# Substitutions in an antibody Fv against TDRD12

Target, from the putative ATP-dependent RNA helicase TDRD12 of *Bombyx mori*: LSKPKICWSQNKNTVKLKILIAGIEDYKLKIEDRAVAFSANHCDVEYGFKLELYGVVDVNKSRHSNKGQYVLVTMTKLMCRNWLALT

Starting Fv, with heavy and light chains each numbered sequentially: VH: QVQLVQSGAEVKKPGASVKVSCKAFGYTFTGHWMHWVRQAPGQGLEWVGWINPNEGYTKYAQKFQGRVTMTRDTSISTAYMELSRLRSDDTAVYYCARWEEDWDFGAFDVWGQGTMVTVSS VL: DIQMTQSPSSVSASVGDRVTIACRASQSISSWLNWYQQRPGKAPQLLIYASSSLQSGVPSRFSGSGSGTDFTLTINSLQPEDFATYYCQQEDTFPKTFGGGTKLEIK

Co-folded model of the target and the binder:
Amino acid sequence: LSKPKICWSQNKNTVKLKILIAGIEDYKLKIEDRAVAFSANHCDVEYGFKLELYGVVDVNKSRHSNKGQYVLVTMTKLMCRNWLALT
Amino acid sequence: QVQLVQSGAEVKKPGASVKVSCKAFGYTFTGHWMHWVRQAPGQGLEWVGWINPNEGYTKYAQKFQGRVTMTRDTSISTAYMELSRLRSDDTAVYYCARWEEDWDFGAFDVWGQGTMVTVSS
Amino acid sequence: DIQMTQSPSSVSASVGDRVTIACRASQSISSWLNWYQQRPGKAPQLLIYASSSLQSGVPSRFSGSGSGTDFTLTINSLQPEDFATYYCQQEDTFPKTFGGGTKLEIK
């Protein structure tokens, strides 16, 4: 199971995650209170990961989309403060 | 100054192919994805496809799959779009457009002047 | 694919008028919407990105607003050079789709 490259950023209210796979057609992404999981088959490679997040997110105010050049995950923090790390 | 300069207008018969060029000036050609967008006379904008000029990776809109090929030559900072088996409804102005991206957003910040391709019998 | 619906399809206005153009997405696109201006016979030019940010060199009479599914472009105190066709474009979800355009004409 291959792990795609990821990068992330934050402000006090949000954590954003970029999953750097271009041209993906299908993927599964699950956001939980303190975790995010990803899986996809792309170009005959199986990709996947699960991250245990540093802080708690509001699942109902979080979203994801396939921008084309990458998948963008935007998670709203439950507590408005900076995290020390993604995980 | 950032500029995209396209090849000249083309008149083609149905069944022929056309290859449009787009030369980049004033920026690092391989640092931005290049898109192709077309506009039929009096109509709106329609996305055709994209190319990553650094790696050569391409993806096309479904309706053009099998008929369009996008390539580039990094030594002359030029992107190409070739459309085959032309039909009259392929008559349009074809634009190349540079995708400018910050961390989580992007837009077409520079467009070529357009290349009119007319397909008539 | 996300469908982008612009309204109205055309509008007539006079120099000095205020005009508002609407764009609606078939699903939420957050703030990932761009606006382009196309003058007759010319290539499109970027006006606004990320819903409300003005591109460099664009006059302040242009403004954008909205998030989710409903977006607007507002032009205050129309100038002669503003008579053009305006397109919205979502960049949230591949493929990145355009609205059908709004033609702004001199009354």

The structures and binding effects described here are model predictions, so experiments might show something different.

## 1. Heavy chain, W to A at position 103

In the starting design, our first baseline, heavy W103 of CDR-H3 lies against target C7, W8, S9, K16 and K18, and its backbone hydrogen-bonds to target K18 and Y70. Cutting it back to alanine produces a large predicted loss.

Alanine only grazes the two lysines, and neighbouring heavy D104 lets go of target K67 and L72. The indole probably both covers this stretch of sheet and steadies its own loop. Tryptophan stays.

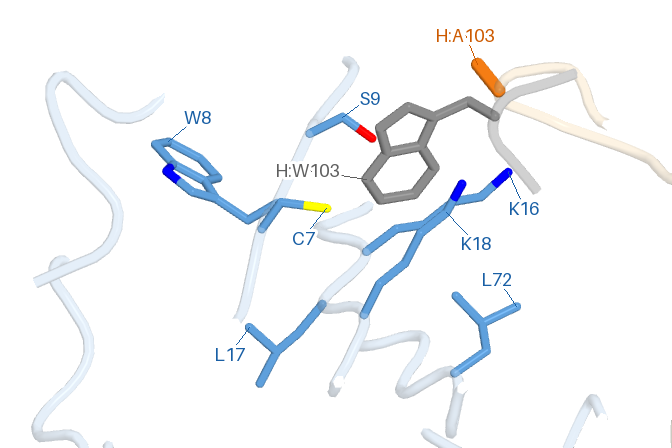
Heavy W to A at position 103, with the old side chain gray, the new one orange, and target C7, W8, S9, K16, L17, K18 and L72 blue. The close-ups each come from a single predicted structure, whose polar contacts are dashed; a bond that most other predictions lack is treated as absent in the text.

## 2. Light chain, E to N at position 91

Light E91, in CDR-L3, forms a salt bridge with target K67. With neutral asparagine here, the modelled interaction is essentially unchanged, and the baseline stands.

A backbone hydrogen bond to the same lysine replaces the bridge. Elsewhere, heavy E101 gains a salt bridge to target K18 while heavy K59 loses one to target E25, so the changes may roughly cancel.

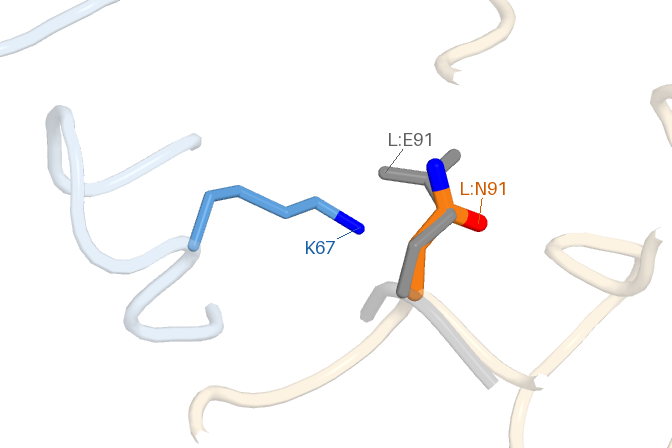
Light E to N at position 91, beside target K67.

## 3. Light chain, E to Y at position 91

This mutant trades the same glutamate, the partner of target K67, for an aromatic ring. The modelled interaction gets much weaker, and the substitution is dropped.

Tyrosine makes the same backbone hydrogen bond as asparagine, so the missing charge alone cannot explain the result. More likely the ring is too bulky for the space beside the lysine.

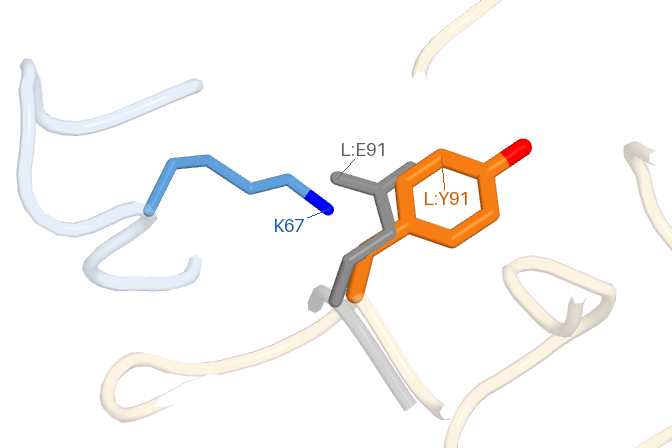
Light E to Y at position 91, beside target K67.

## 4. Light chain, E to D at position 91

Here the side chain that pairs with target K67 keeps its charge and is shortened by one methylene. The result is a predicted gain, and this mutant becomes the baseline.

Light D91 holds the lysine through both the salt bridge and the backbone hydrogen bond, whereas the other residues tried here manage just one or the other. A shorter acid plausibly lets the main chain come close without giving up the charge pair.

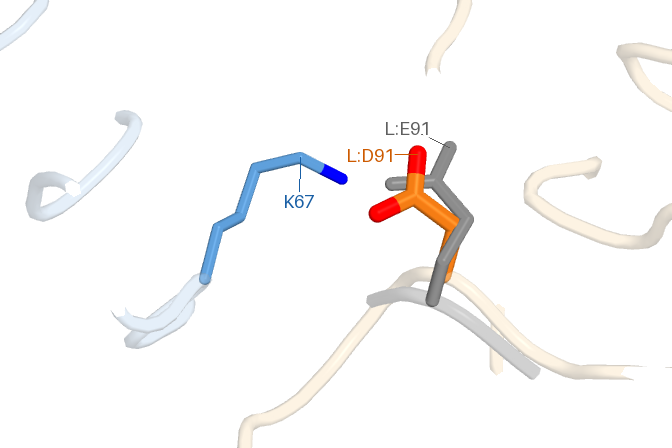
Light E to D at position 91, beside target K67.

## 5. Heavy chain, H to Q at position 35; light chain, F to S at position 94

Heavy H35, in CDR-H1, has no lasting contact with the target. Light F94, in CDR-L3, rests on target G68 and shares a main-chain hydrogen bond with target N66. Together the substitutions weaken the modelled interaction, and neither is kept.

Glutamine just brushes target Q69. Serine preserves the main-chain bond but no longer covers target G68, and heavy W50 moves its contacts from target G68 and Q69 to A22 and G23. Poorer packing over the glycine may be the cause, though the two effects cannot be separated.

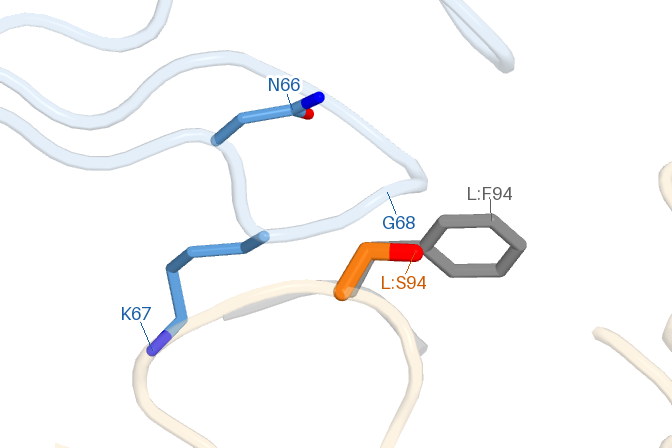
Light F to S at position 94, with target N66, K67 and G68.

## 6. Heavy chain, E to T at position 101; light chain, S to W at position 28

In this baseline, heavy E101 of CDR-H3 forms a salt bridge with target K18 and both leans on and hydrogen-bonds to target Y70. Light S28, in CDR-L1, only skims target R63. The double mutant gives a predicted loss and is set aside.

The Fv shifts on the target. Threonine sits against target K67 and Y70 without the glutamate's polar contacts, and tryptophan finds no steady partner. Either the missing acid or the added bulk could be responsible.

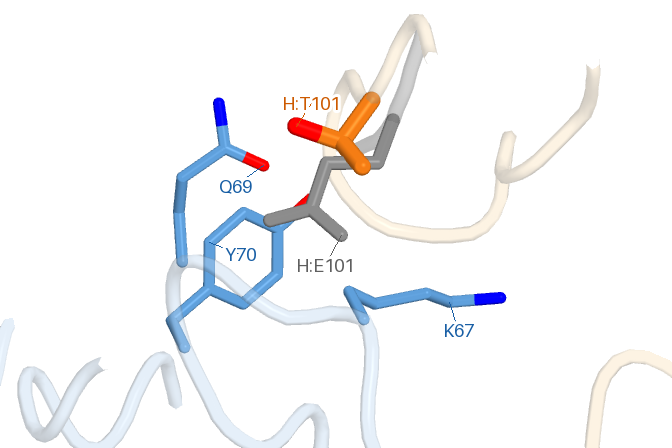
Heavy E to T at position 101, with target K67, Q69 and Y70 and the old binder superposed on the new pose.

## 7. Light chain, F to N at position 94

Light F94, which covers target G68 and pairs its backbone with target N66, now changes on its own. A large predicted loss follows, so phenylalanine remains.

The mutant cannot be placed reliably on the target, which leaves no contacts to interpret. One possibility is that a polar amide is a poor cover for the glycine; another is that it alters the shape of the loop.

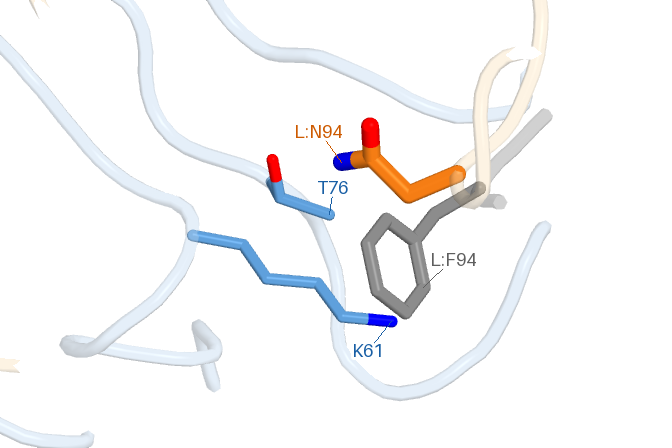
Light F to N at position 94, with target K61 and T76 and the old binder superposed on the new pose.

## 8. Light chain, S to Y at position 28

Light S28, in marginal contact with target R63, is replaced by the much larger tyrosine. Predicted binding stays about level, and the baseline keeps serine.

Tyrosine lies against the arginine and hydrogen-bonds to it through the backbone. These added contacts bring no evident benefit, perhaps because restraining a flexible arginine costs about as much as it returns.

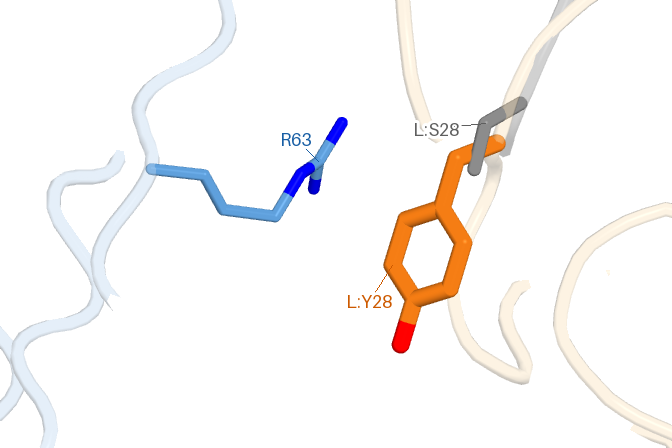
Light S to Y at position 28, next to target R63.

## 9. Light chain, S to D at position 28 and K to Y at position 96

Light S28 again starts at the fringe of target R63, while light K96, in CDR-L3, hydrogen-bonds to the backbone of target K67. With both replaced, the modelled interaction gets stronger, and the pair joins light D91 in the baseline.

Aspartate makes a backbone hydrogen bond to the arginine. Tyrosine keeps the bond to target K67 and also packs against that residue. Both substitutions make the light chain less positive opposite a basic patch, which probably helps, but neither is tested alone.

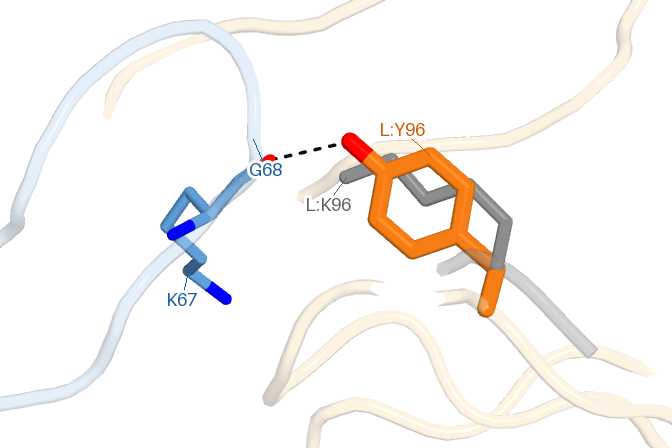
Light K to Y at position 96, with target K67 and G68.

## 10. Light chain, W to Q at position 32

Light W32, in CDR-L1, lays its ring against target K67 and L72. Glutamine brings neither a clear predicted gain nor a loss, and it is not carried forward.

It retains only a glancing contact with target K67, and heavy E101 loses its salt bridge to target K18. Apparently the indole's packing adds little on balance at this position.

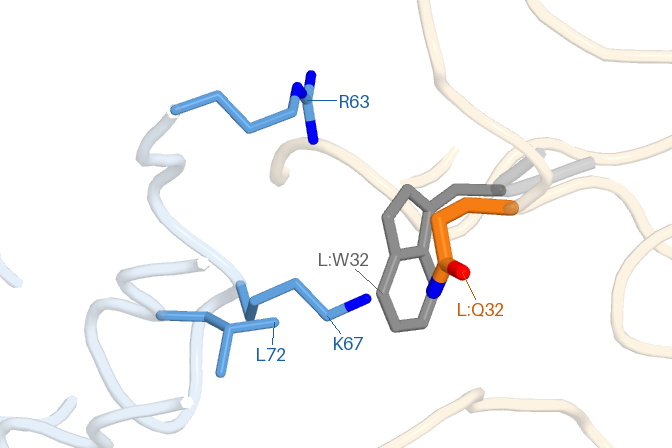
Light W to Q at position 32, with target R63, K67 and L72.

## 11. Light chain, W to Y at position 32

The same tryptophan, over target K67 and L72, now gives way to a smaller aromatic. There is a slight predicted gain, enough to make this the baseline.

Tyrosine keeps only the packing against the leucine, while heavy D104 picks up a backbone hydrogen bond to target K67. The smaller ring may let CDR-H3 settle a little better, although the contacts offer no firm explanation for so small a difference.

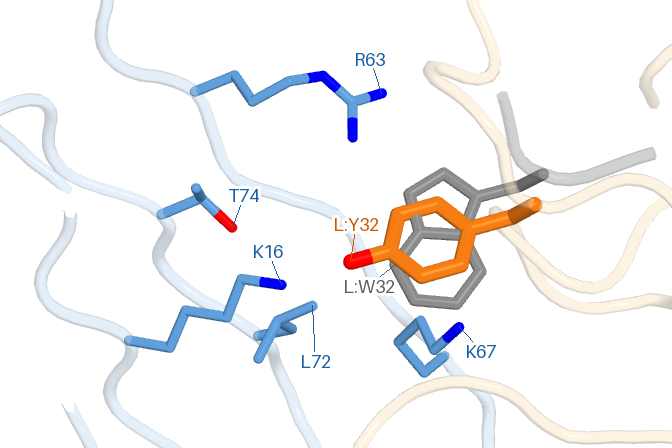
Light W to Y at position 32, with target K16, R63, K67, L72 and T74.

## 12. Heavy chain, H to S at position 35 and D to W at position 104

Heavy H35 still makes no steady contact. Heavy D104, in CDR-H3, forms a salt bridge with target K16, touches target L72 and hydrogen-bonds through its backbone to target K67. The modelled interaction becomes far weaker in this mutant, and both substitutions are discarded.

Serine stays clear of the target. Tryptophan spreads over target S9, K16 and L72 and keeps the backbone bond, but the salt bridge is gone and heavy W103 loses target C7. The lost charge pair and crowding within the loop are plausible causes, though the serine may contribute indirectly.

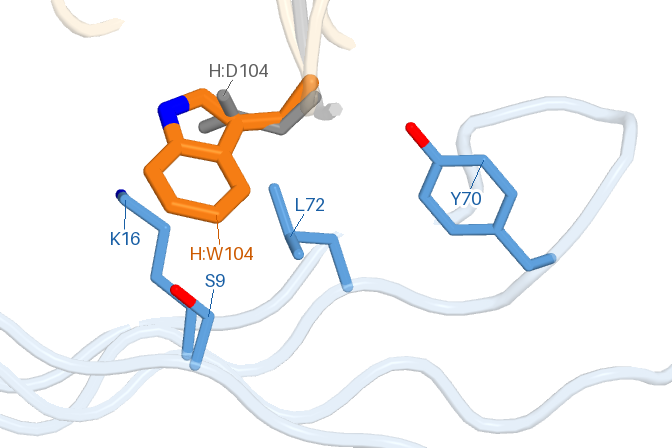
Heavy D to W at position 104, with target S9, K16, Y70 and L72.

## 13. Heavy chain, W to S at position 50 and E to L at position 101

Heavy W50, in CDR-H2, sits over target G68, and heavy E101 now simply leans on target Y70. Changing both causes a large predicted loss, leaving the baseline as it is.

No trustworthy arrangement of the complex emerges. Removing the indole might uncover the target's glycine loop, and leucine might suit the nearby lysines less well than an acid, but the loss cannot be assigned to either.

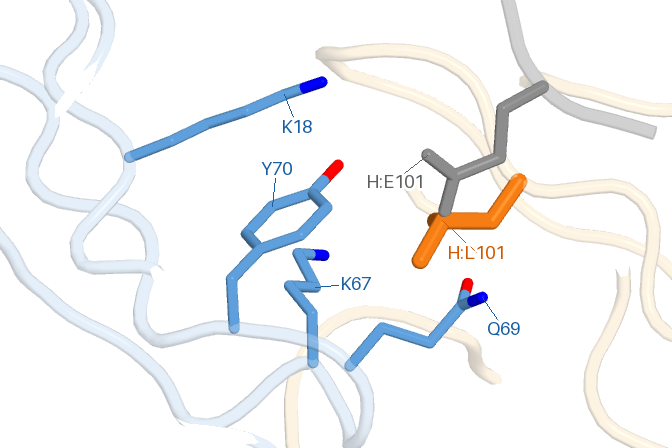
Heavy E to L at position 101, with target K18, K67, Q69 and Y70.

## 14. Light chain, F to T at position 94

Light F94, with its ring on target G68 and its backbone bonded to target N66, is exchanged for a small, branched residue. The modelled interaction holds roughly steady, and the baseline retains phenylalanine.

Threonine keeps the main-chain bond and packs against both target residues, so a ring appears dispensable. Its methyl group may supply nonpolar contact that serine and asparagine lack.

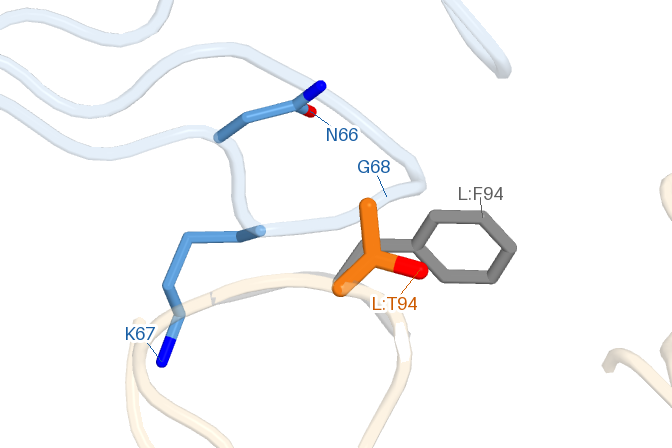
Light F to T at position 94, with target N66, K67 and G68.

## What the target wants from a binder

The best design overall is mutant 11, carrying light D28, Y32, D91 and Y96: VH: QVQLVQSGAEVKKPGASVKVSCKAFGYTFTGHWMHWVRQAPGQGLEWVGWINPNEGYTKYAQKFQGRVTMTRDTSISTAYMELSRLRSDDTAVYYCARWEEDWDFGAFDVWGQGTMVTVSS VL: DIQMTQSPSSVSASVGDRVTIACRASQDISSYLNWYQQRPGKAPQLLIYASSSLQSGVPSRFSGSGSGTDFTLTINSLQPEDFATYYCQQDDTFPYTFGGGTKLEIK

Its modelled interaction is much stronger than that of the starting Fv, and its interface is predicted with confidence.

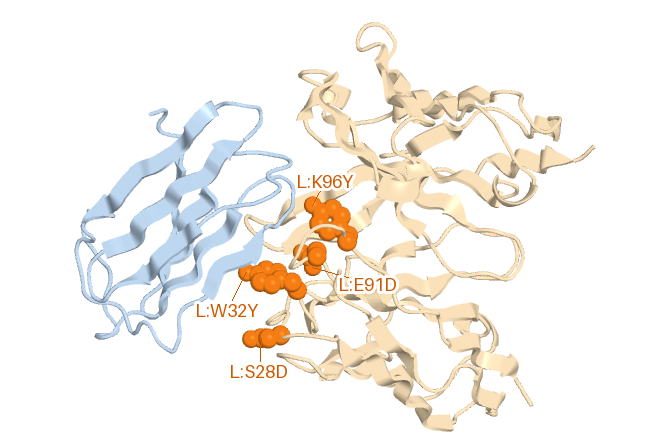
The whole final complex, with the target pale blue, the binder pale orange and the side chains that differ from the start as orange spheres.

On the heavy chain, the predictions favor a large aromatic at position 103, where tryptophan covers the target strands from C7 to S9 and around K16 and K18. They also support keeping heavy D104 opposite target K16, heavy E101 against target Y70 and heavy W50 over target G68, though that evidence comes from double mutants. Heavy W33, Y57 and K59 meet the target loop around A22 to E25 but are not varied.

On the light chain, they favor short acids facing the target's basic residues, most clearly D91 at target K67, with the untested light D92 bridging to target R63. Light D28 and Y96 are favored as a pair, and tyrosine has a slight edge at the tolerant light position 32. Light position 94 does best with phenylalanine or threonine, which cover target G68 while the backbone pairs with target N66.

The predictions argue against alanine at heavy 103, a bulky ring at light 91 and asparagine at light 94, and more tentatively against giving up the acids at heavy 101 and 104.